User: A phenylalanine on one strand of my target touches both a leucine and an isoleucine from an antibody loop. What surrounds it? The target is the molybdopterin synthase sulfur carrier subunit of Streptosporangium longisporum, and the binder is an antibody Fv.

Target sequence: MARPVTLVTFVLPVALRHWAGESTEIRVFAVADREGGQPTLGSALDTLRRVHPSLEQRLRDDYGGIRRHITMFVCGENALHLGGLDCALPPAAEIFVLPALSRRQETTG

Starting design: VH: EVQLVESGGGLVQPGGSLRLSCATSGFTTKFALMSWVRQAPGKGLVWIGEVFLPEGFINYTPSLKDQFTISRDNAKNTLYLQMNSLRAEDTAVYYCTRFTFKLSRSSIEEYFYWGQGTLVTVSS VL: DIQMTQSPSSLSASVGDRVTITCRASQDIDNYLNWYQQKPGKAPKLLIYYADNLDSGVPSRFSGSGSGTDFTFTISSLQPEDIATYYCQQILDPPRTFGQGTKLEIK

Model: That is target F96, in a nonpolar patch with V11, P13 and L98, covered by heavy-chain CDR-H3. The light chain meets target V14, A15 and H69, and both chains touch the stretch from P99 onward. Numbering runs sequentially along each chain. All structures and binding changes here are a model's predictions, not observations.

User: With the starting design as the reference, what does heavy-chain R105P do?

Model: It scores above the start and becomes the reference. Arginine and proline both only graze target E94, but nearby heavy-chain S106 gains a backbone hydrogen bond to target T24, and I108 reaches target V97. Heavy-chain E110 stops packing against target V14. Proline restricts the backbone, so it may hold CDR-H3 in a useful shape.

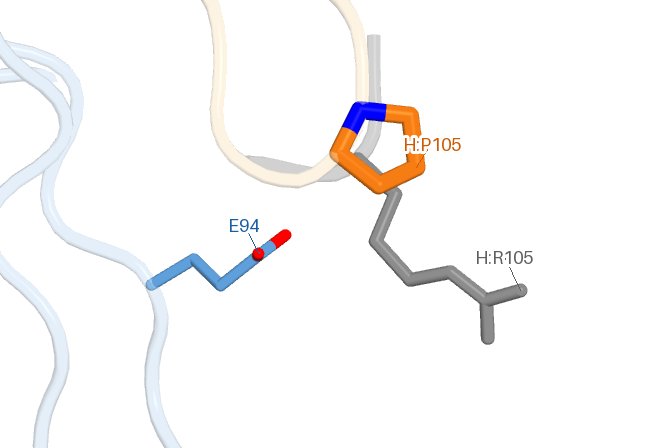
Heavy-chain R105P beside target E94, with the old side chain gray, the new one orange and target residues blue. The close-ups each come from a single predicted structure, whose polar contacts are dashed; the text follows the consensus of the predictions, so the two can differ.

User: And light-chain Y32Q?

Model: By the model, it is far less likely to bind. The CDR-L1 tyrosine lies against target A15, H69, P99 and A100, while glutamine keeps no steady contact. Neighbouring contacts go too, including light-chain D93's hydrogen bond to target S102. A polar amide probably suits this largely nonpolar spot poorly.

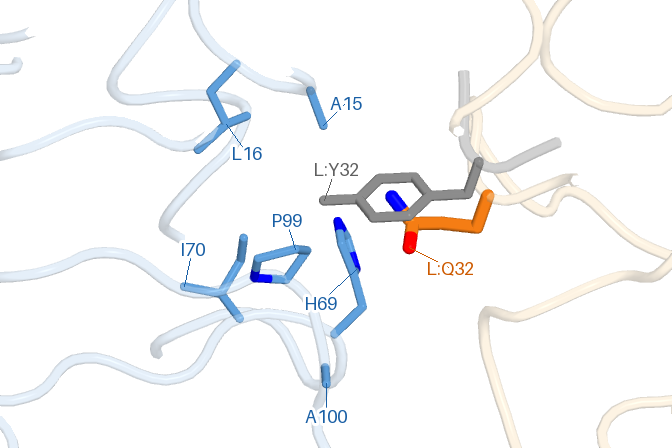
Light-chain Y32Q with target A15, H69, P99 and A100.

User: How does heavy-chain E110D fare?

Model: It scores below the reference. The CDR-H3 glutamate rests on target P13 and hydrogen-bonds to the V14 backbone. Aspartate, one carbon shorter, does neither, despite having the same charge, so reach seems to matter. A new salt bridge from heavy-chain E109 to target R17 does not make up the loss.

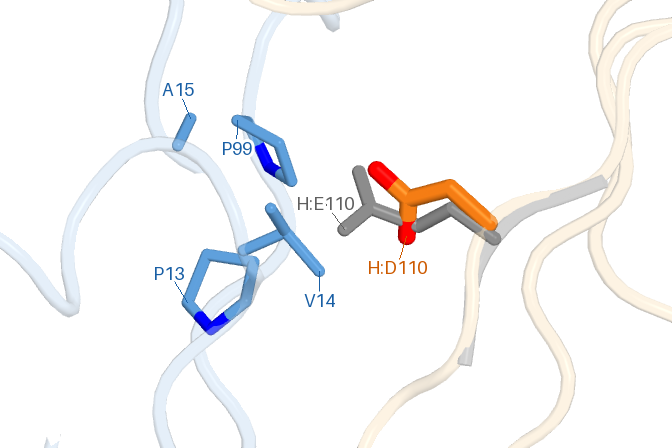
Heavy-chain E110D with target P13, V14, A15 and P99.

User: What about heavy-chain L33F?

Model: The score is about level, so the reference stays. In CDR-H1, leucine touches target L101, and the larger phenylalanine adds A100. Elsewhere, heavy-chain L103 gains target L98 while light-chain P94 loses target S102. The ring apparently fits without a net benefit.

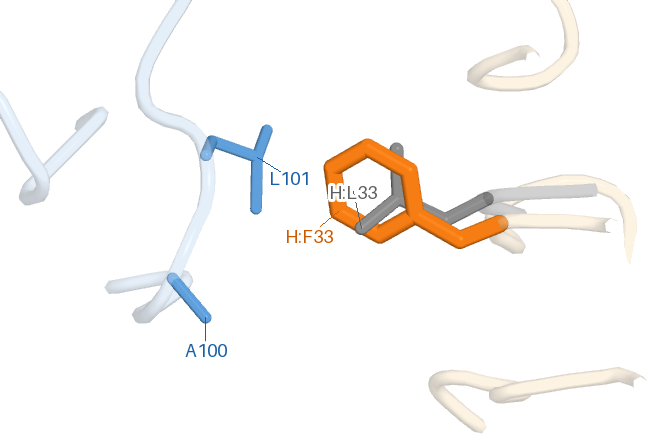
Heavy-chain L33F with target A100 and L101.

User: What happens with heavy-chain L33Y + heavy-chain S106D + light-chain D30G?

Model: This trial scores far below the reference. Tyrosine keeps the contact with target L101. Aspartate keeps the backbone bond to target T24 but loses serine's hydrogen bond to E25, and puts a negative charge near that glutamate. Glycine removes a CDR-L1 salt bridge to target R58. Repulsion and the lost bridge are plausible causes, but the edits cannot be separated.

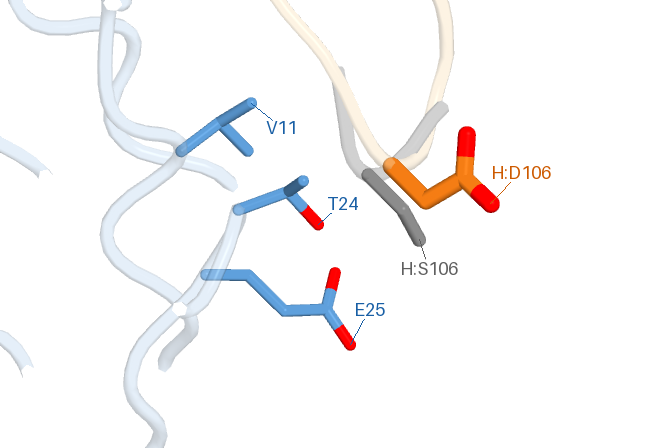
Heavy-chain S106D with target V11, T24 and E25.

User: And heavy-chain S106L alone?

Model: It scores about the same as the reference and is not kept. Leucine also retains the backbone bond to target T24 and gives up the bond to E25, while heavy-chain E109 gains a salt bridge to target R17. Losing the E25 bond therefore seems unlikely to explain the previous drop by itself.

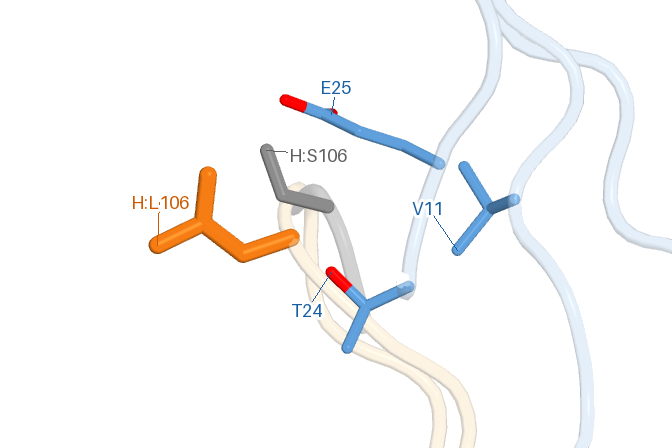
Heavy-chain S106L with target V11, T24 and E25.

User: What does heavy-chain F99R do?

Model: The model makes it more likely to bind, and it becomes the reference. Phenylalanine, at the base of CDR-H3, only brushes target A100, whereas arginine hydrogen-bonds to the backbone of P99 and A100. Engaging this stretch appears to outweigh the contacts lost elsewhere, with target L12, T24 and P99.

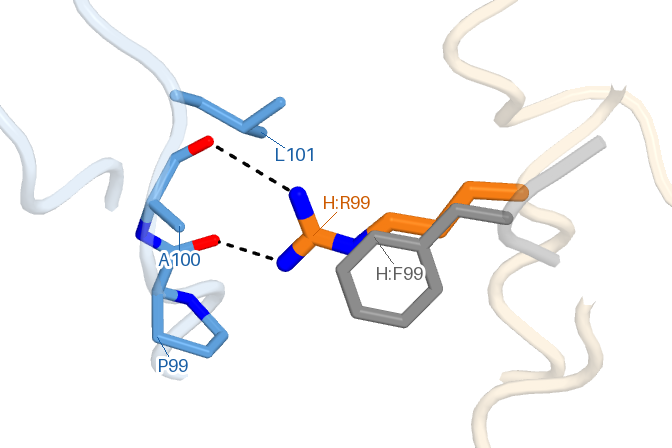
Heavy-chain F99R with target P99, A100 and L101.

User: How about heavy-chain F31Y?

Model: The score hardly moves, and the reference stays. Both rings sit against target F73, and the tyrosine hydroxyl adds a hydrogen bond to the G76 backbone. That bond may merely replace one with water.

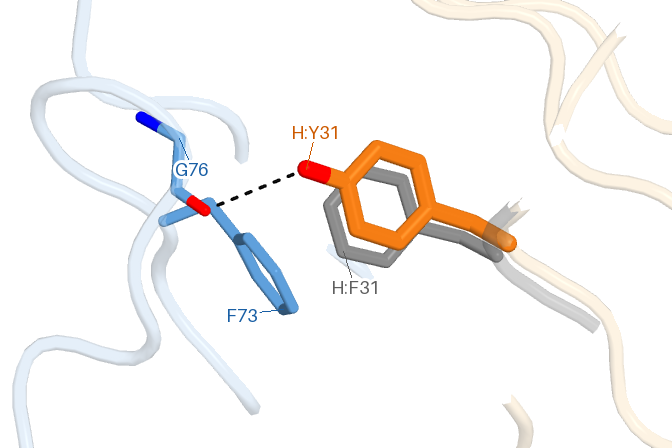
Heavy-chain F31Y with target F73 and G76.

User: And heavy-chain K102I?

Model: It scores level with the reference and is not carried forward. Neither side chain makes steady contact with the target, which may be why exchanging a charge for a hydrocarbon matters so little at this CDR-H3 position.

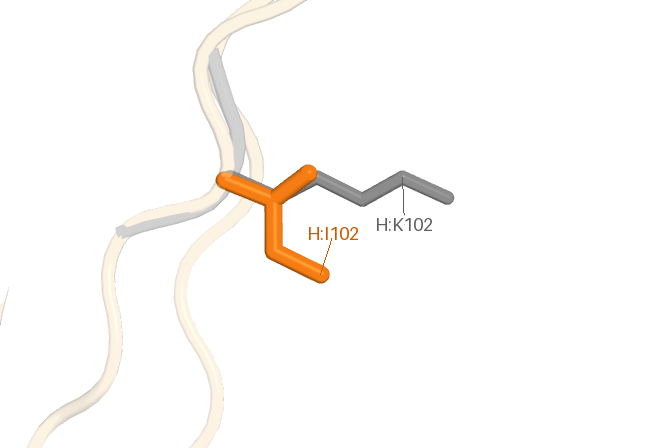
Heavy-chain K102I, with no target residue close enough to be drawn.

User: What comes of F31Y + P54G + R99W, all heavy-chain edits?

Model: Together they score above the reference and replace it. Tyrosine now touches target L98 as well as F73. Tryptophan trades arginine's hydrogen bonds for packing on target A100. Position 54 has no steady contact either way, though glycine may loosen CDR-H2, where heavy-chain F57 gains target L101. F31Y alone was neutral, so the gain probably needs at least one of the other edits.

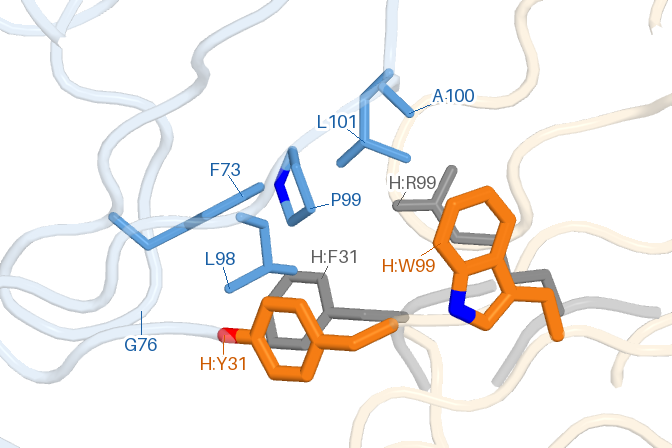
Heavy-chain F31Y and R99W with target F73, L98, P99 and A100.

User: And heavy-chain F52L + light-chain Y49P + light-chain P94G?

Model: This design is less likely to bind, by the model. In CDR-H2, leucine keeps target L101 but loses F73. Proline removes the framework tyrosine's contact with target V14, and glycine in CDR-L3 gives up both packing and a backbone bond with target R104. Any of these losses could contribute.

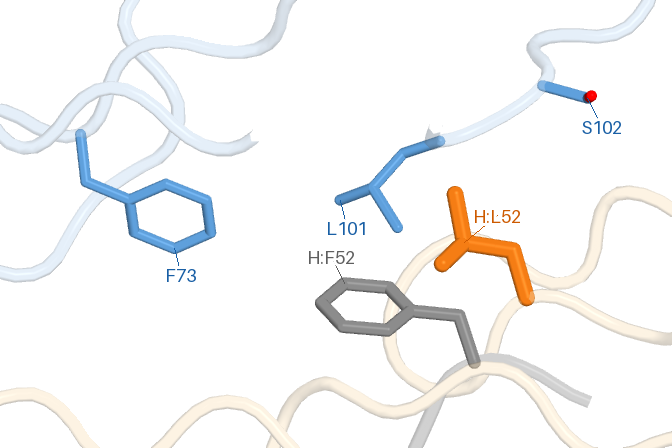
Heavy-chain F52L with target F73, L101 and S102.

User: What about heavy-chain I108T + light-chain I91E + light-chain R96M?

Model: The score falls far below the reference. Isoleucine covers target V11, L12, P13 and F96, but the smaller, polar threonine keeps only the backbone bond to R17. Methionine loses arginine's hydrogen bond to the target A100 backbone, and glutamate brings a charge near A100 while scarcely touching it, like the isoleucine it replaces. Uncovering the nonpolar patch is a likely cause, though it is not isolated.

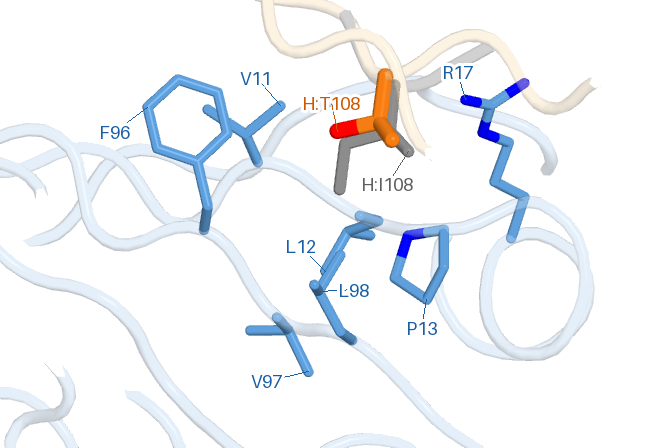
Heavy-chain I108T with target V11, L12, P13, R17 and F96.

User: How does heavy-chain L33A + heavy-chain F52A + light-chain L92Y do?

Model: It scores below the reference. Both alanines still touch target L101, but position 52 loses F73, and heavy-chain F57 lets go of target L101 and R103. Tyrosine keeps leucine's packing on target H69 and adds a hydrogen bond to it. Shrinking two nonpolar side chains may cost more than that bond returns.

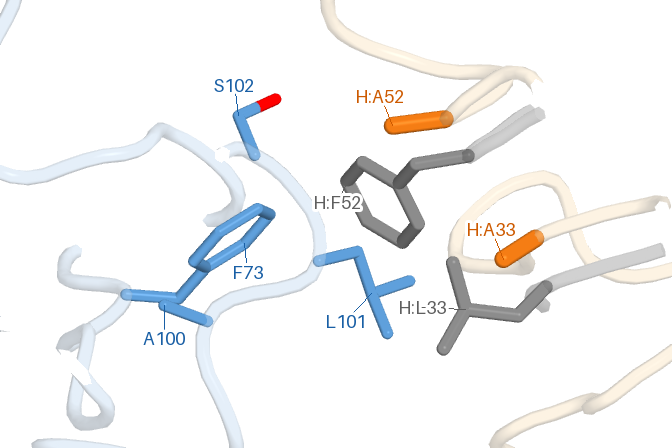
Heavy-chain F52A and L33A with target F73, A100 and L101.

User: And light-chain Y32L?

Model: By the model, it is about as likely to bind as the reference, which stays. Leucine only skims target A15, P99 and A100 and loses H69, which light-chain D93 picks up. Contacts alone do not explain why it fares so differently from glutamine, tried on an earlier reference. Nonpolar character may matter more here than the ring.

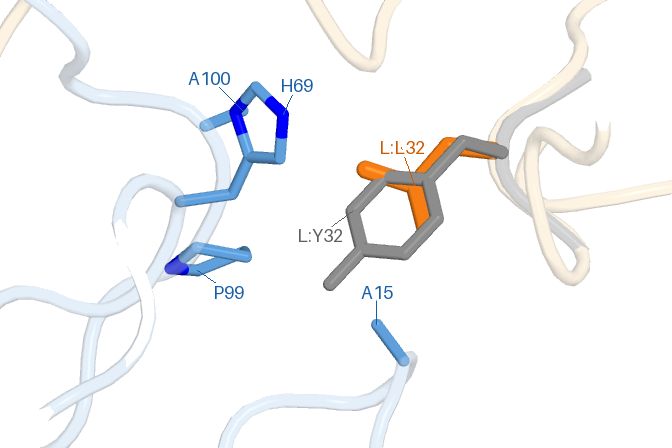
Light-chain Y32L with target A15, H69, P99 and A100.

User: What does light-chain N53I do?

Model: It scores about even and is not kept. The CDR-L2 asparagine grazes target V14, while isoleucine packs against V14 and R17. Light-chain Y49 loses V14 in turn, so the changes may cancel.

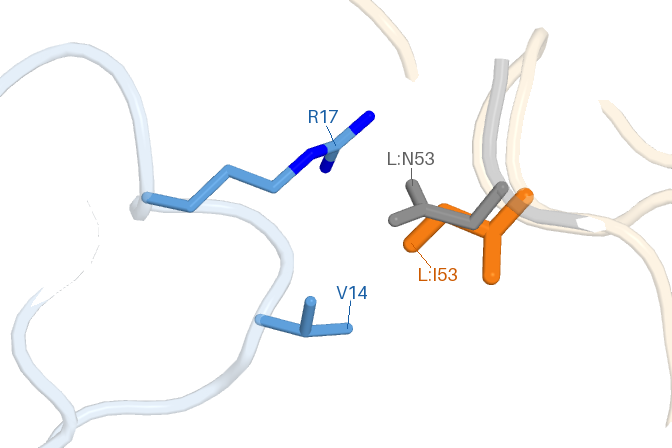
Light-chain N53I with target V14 and R17.

User: Which design is best overall, and what does this target want?

Model: The best carries heavy-chain F31Y + P54G + F99W + R105P relative to the start. It scores far above the starting design, and its predicted interface is confident.

Final design: VH: EVQLVESGGGLVQPGGSLRLSCATSGFTTKYALMSWVRQAPGKGLVWIGEVFLGEGFINYTPSLKDQFTISRDNAKNTLYLQMNSLRAEDTAVYYCTRWTFKLSPSSIEEYFYWGQGTLVTVSS VL: DIQMTQSPSSLSASVGDRVTITCRASQDIDNYLNWYQQKPGKAPKLLIYYADNLDSGVPSRFSGSGSGTDFTFTISSLQPEDIATYYCQQILDPPRTFGQGTKLEIK

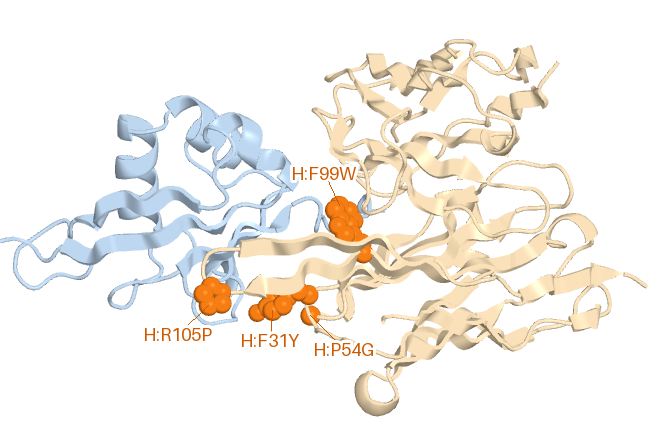
The final complex, with the target pale blue, the binder pale orange and side chains that differ from the start as orange spheres.

The predictions favor nonpolar cover for the target's nonpolar surfaces: heavy-chain I108 and L103 around target F96, aromatic heavy-chain residues 31 and 52 against target F73, and tyrosine or leucine at light-chain 32 beside target A15 and P99. They also favor proline at heavy-chain 105 and a side chain at heavy-chain 99 that engages target A100, either arginine or, with its accompanying edits, tryptophan.

Polar groups seem most useful where they reach the target backbone, as heavy-chain E110 does at V14 and light-chain R96 at A100, although an extra hydrogen bond is no guarantee.

The clearest things to avoid are glutamine at light-chain 32 and aspartate at heavy-chain 110. Combined edits suggest, less firmly, avoiding smaller side chains at heavy-chain 52 and 108, an acid beside target E25, and loss of the light-chain contacts with target R58 and R104.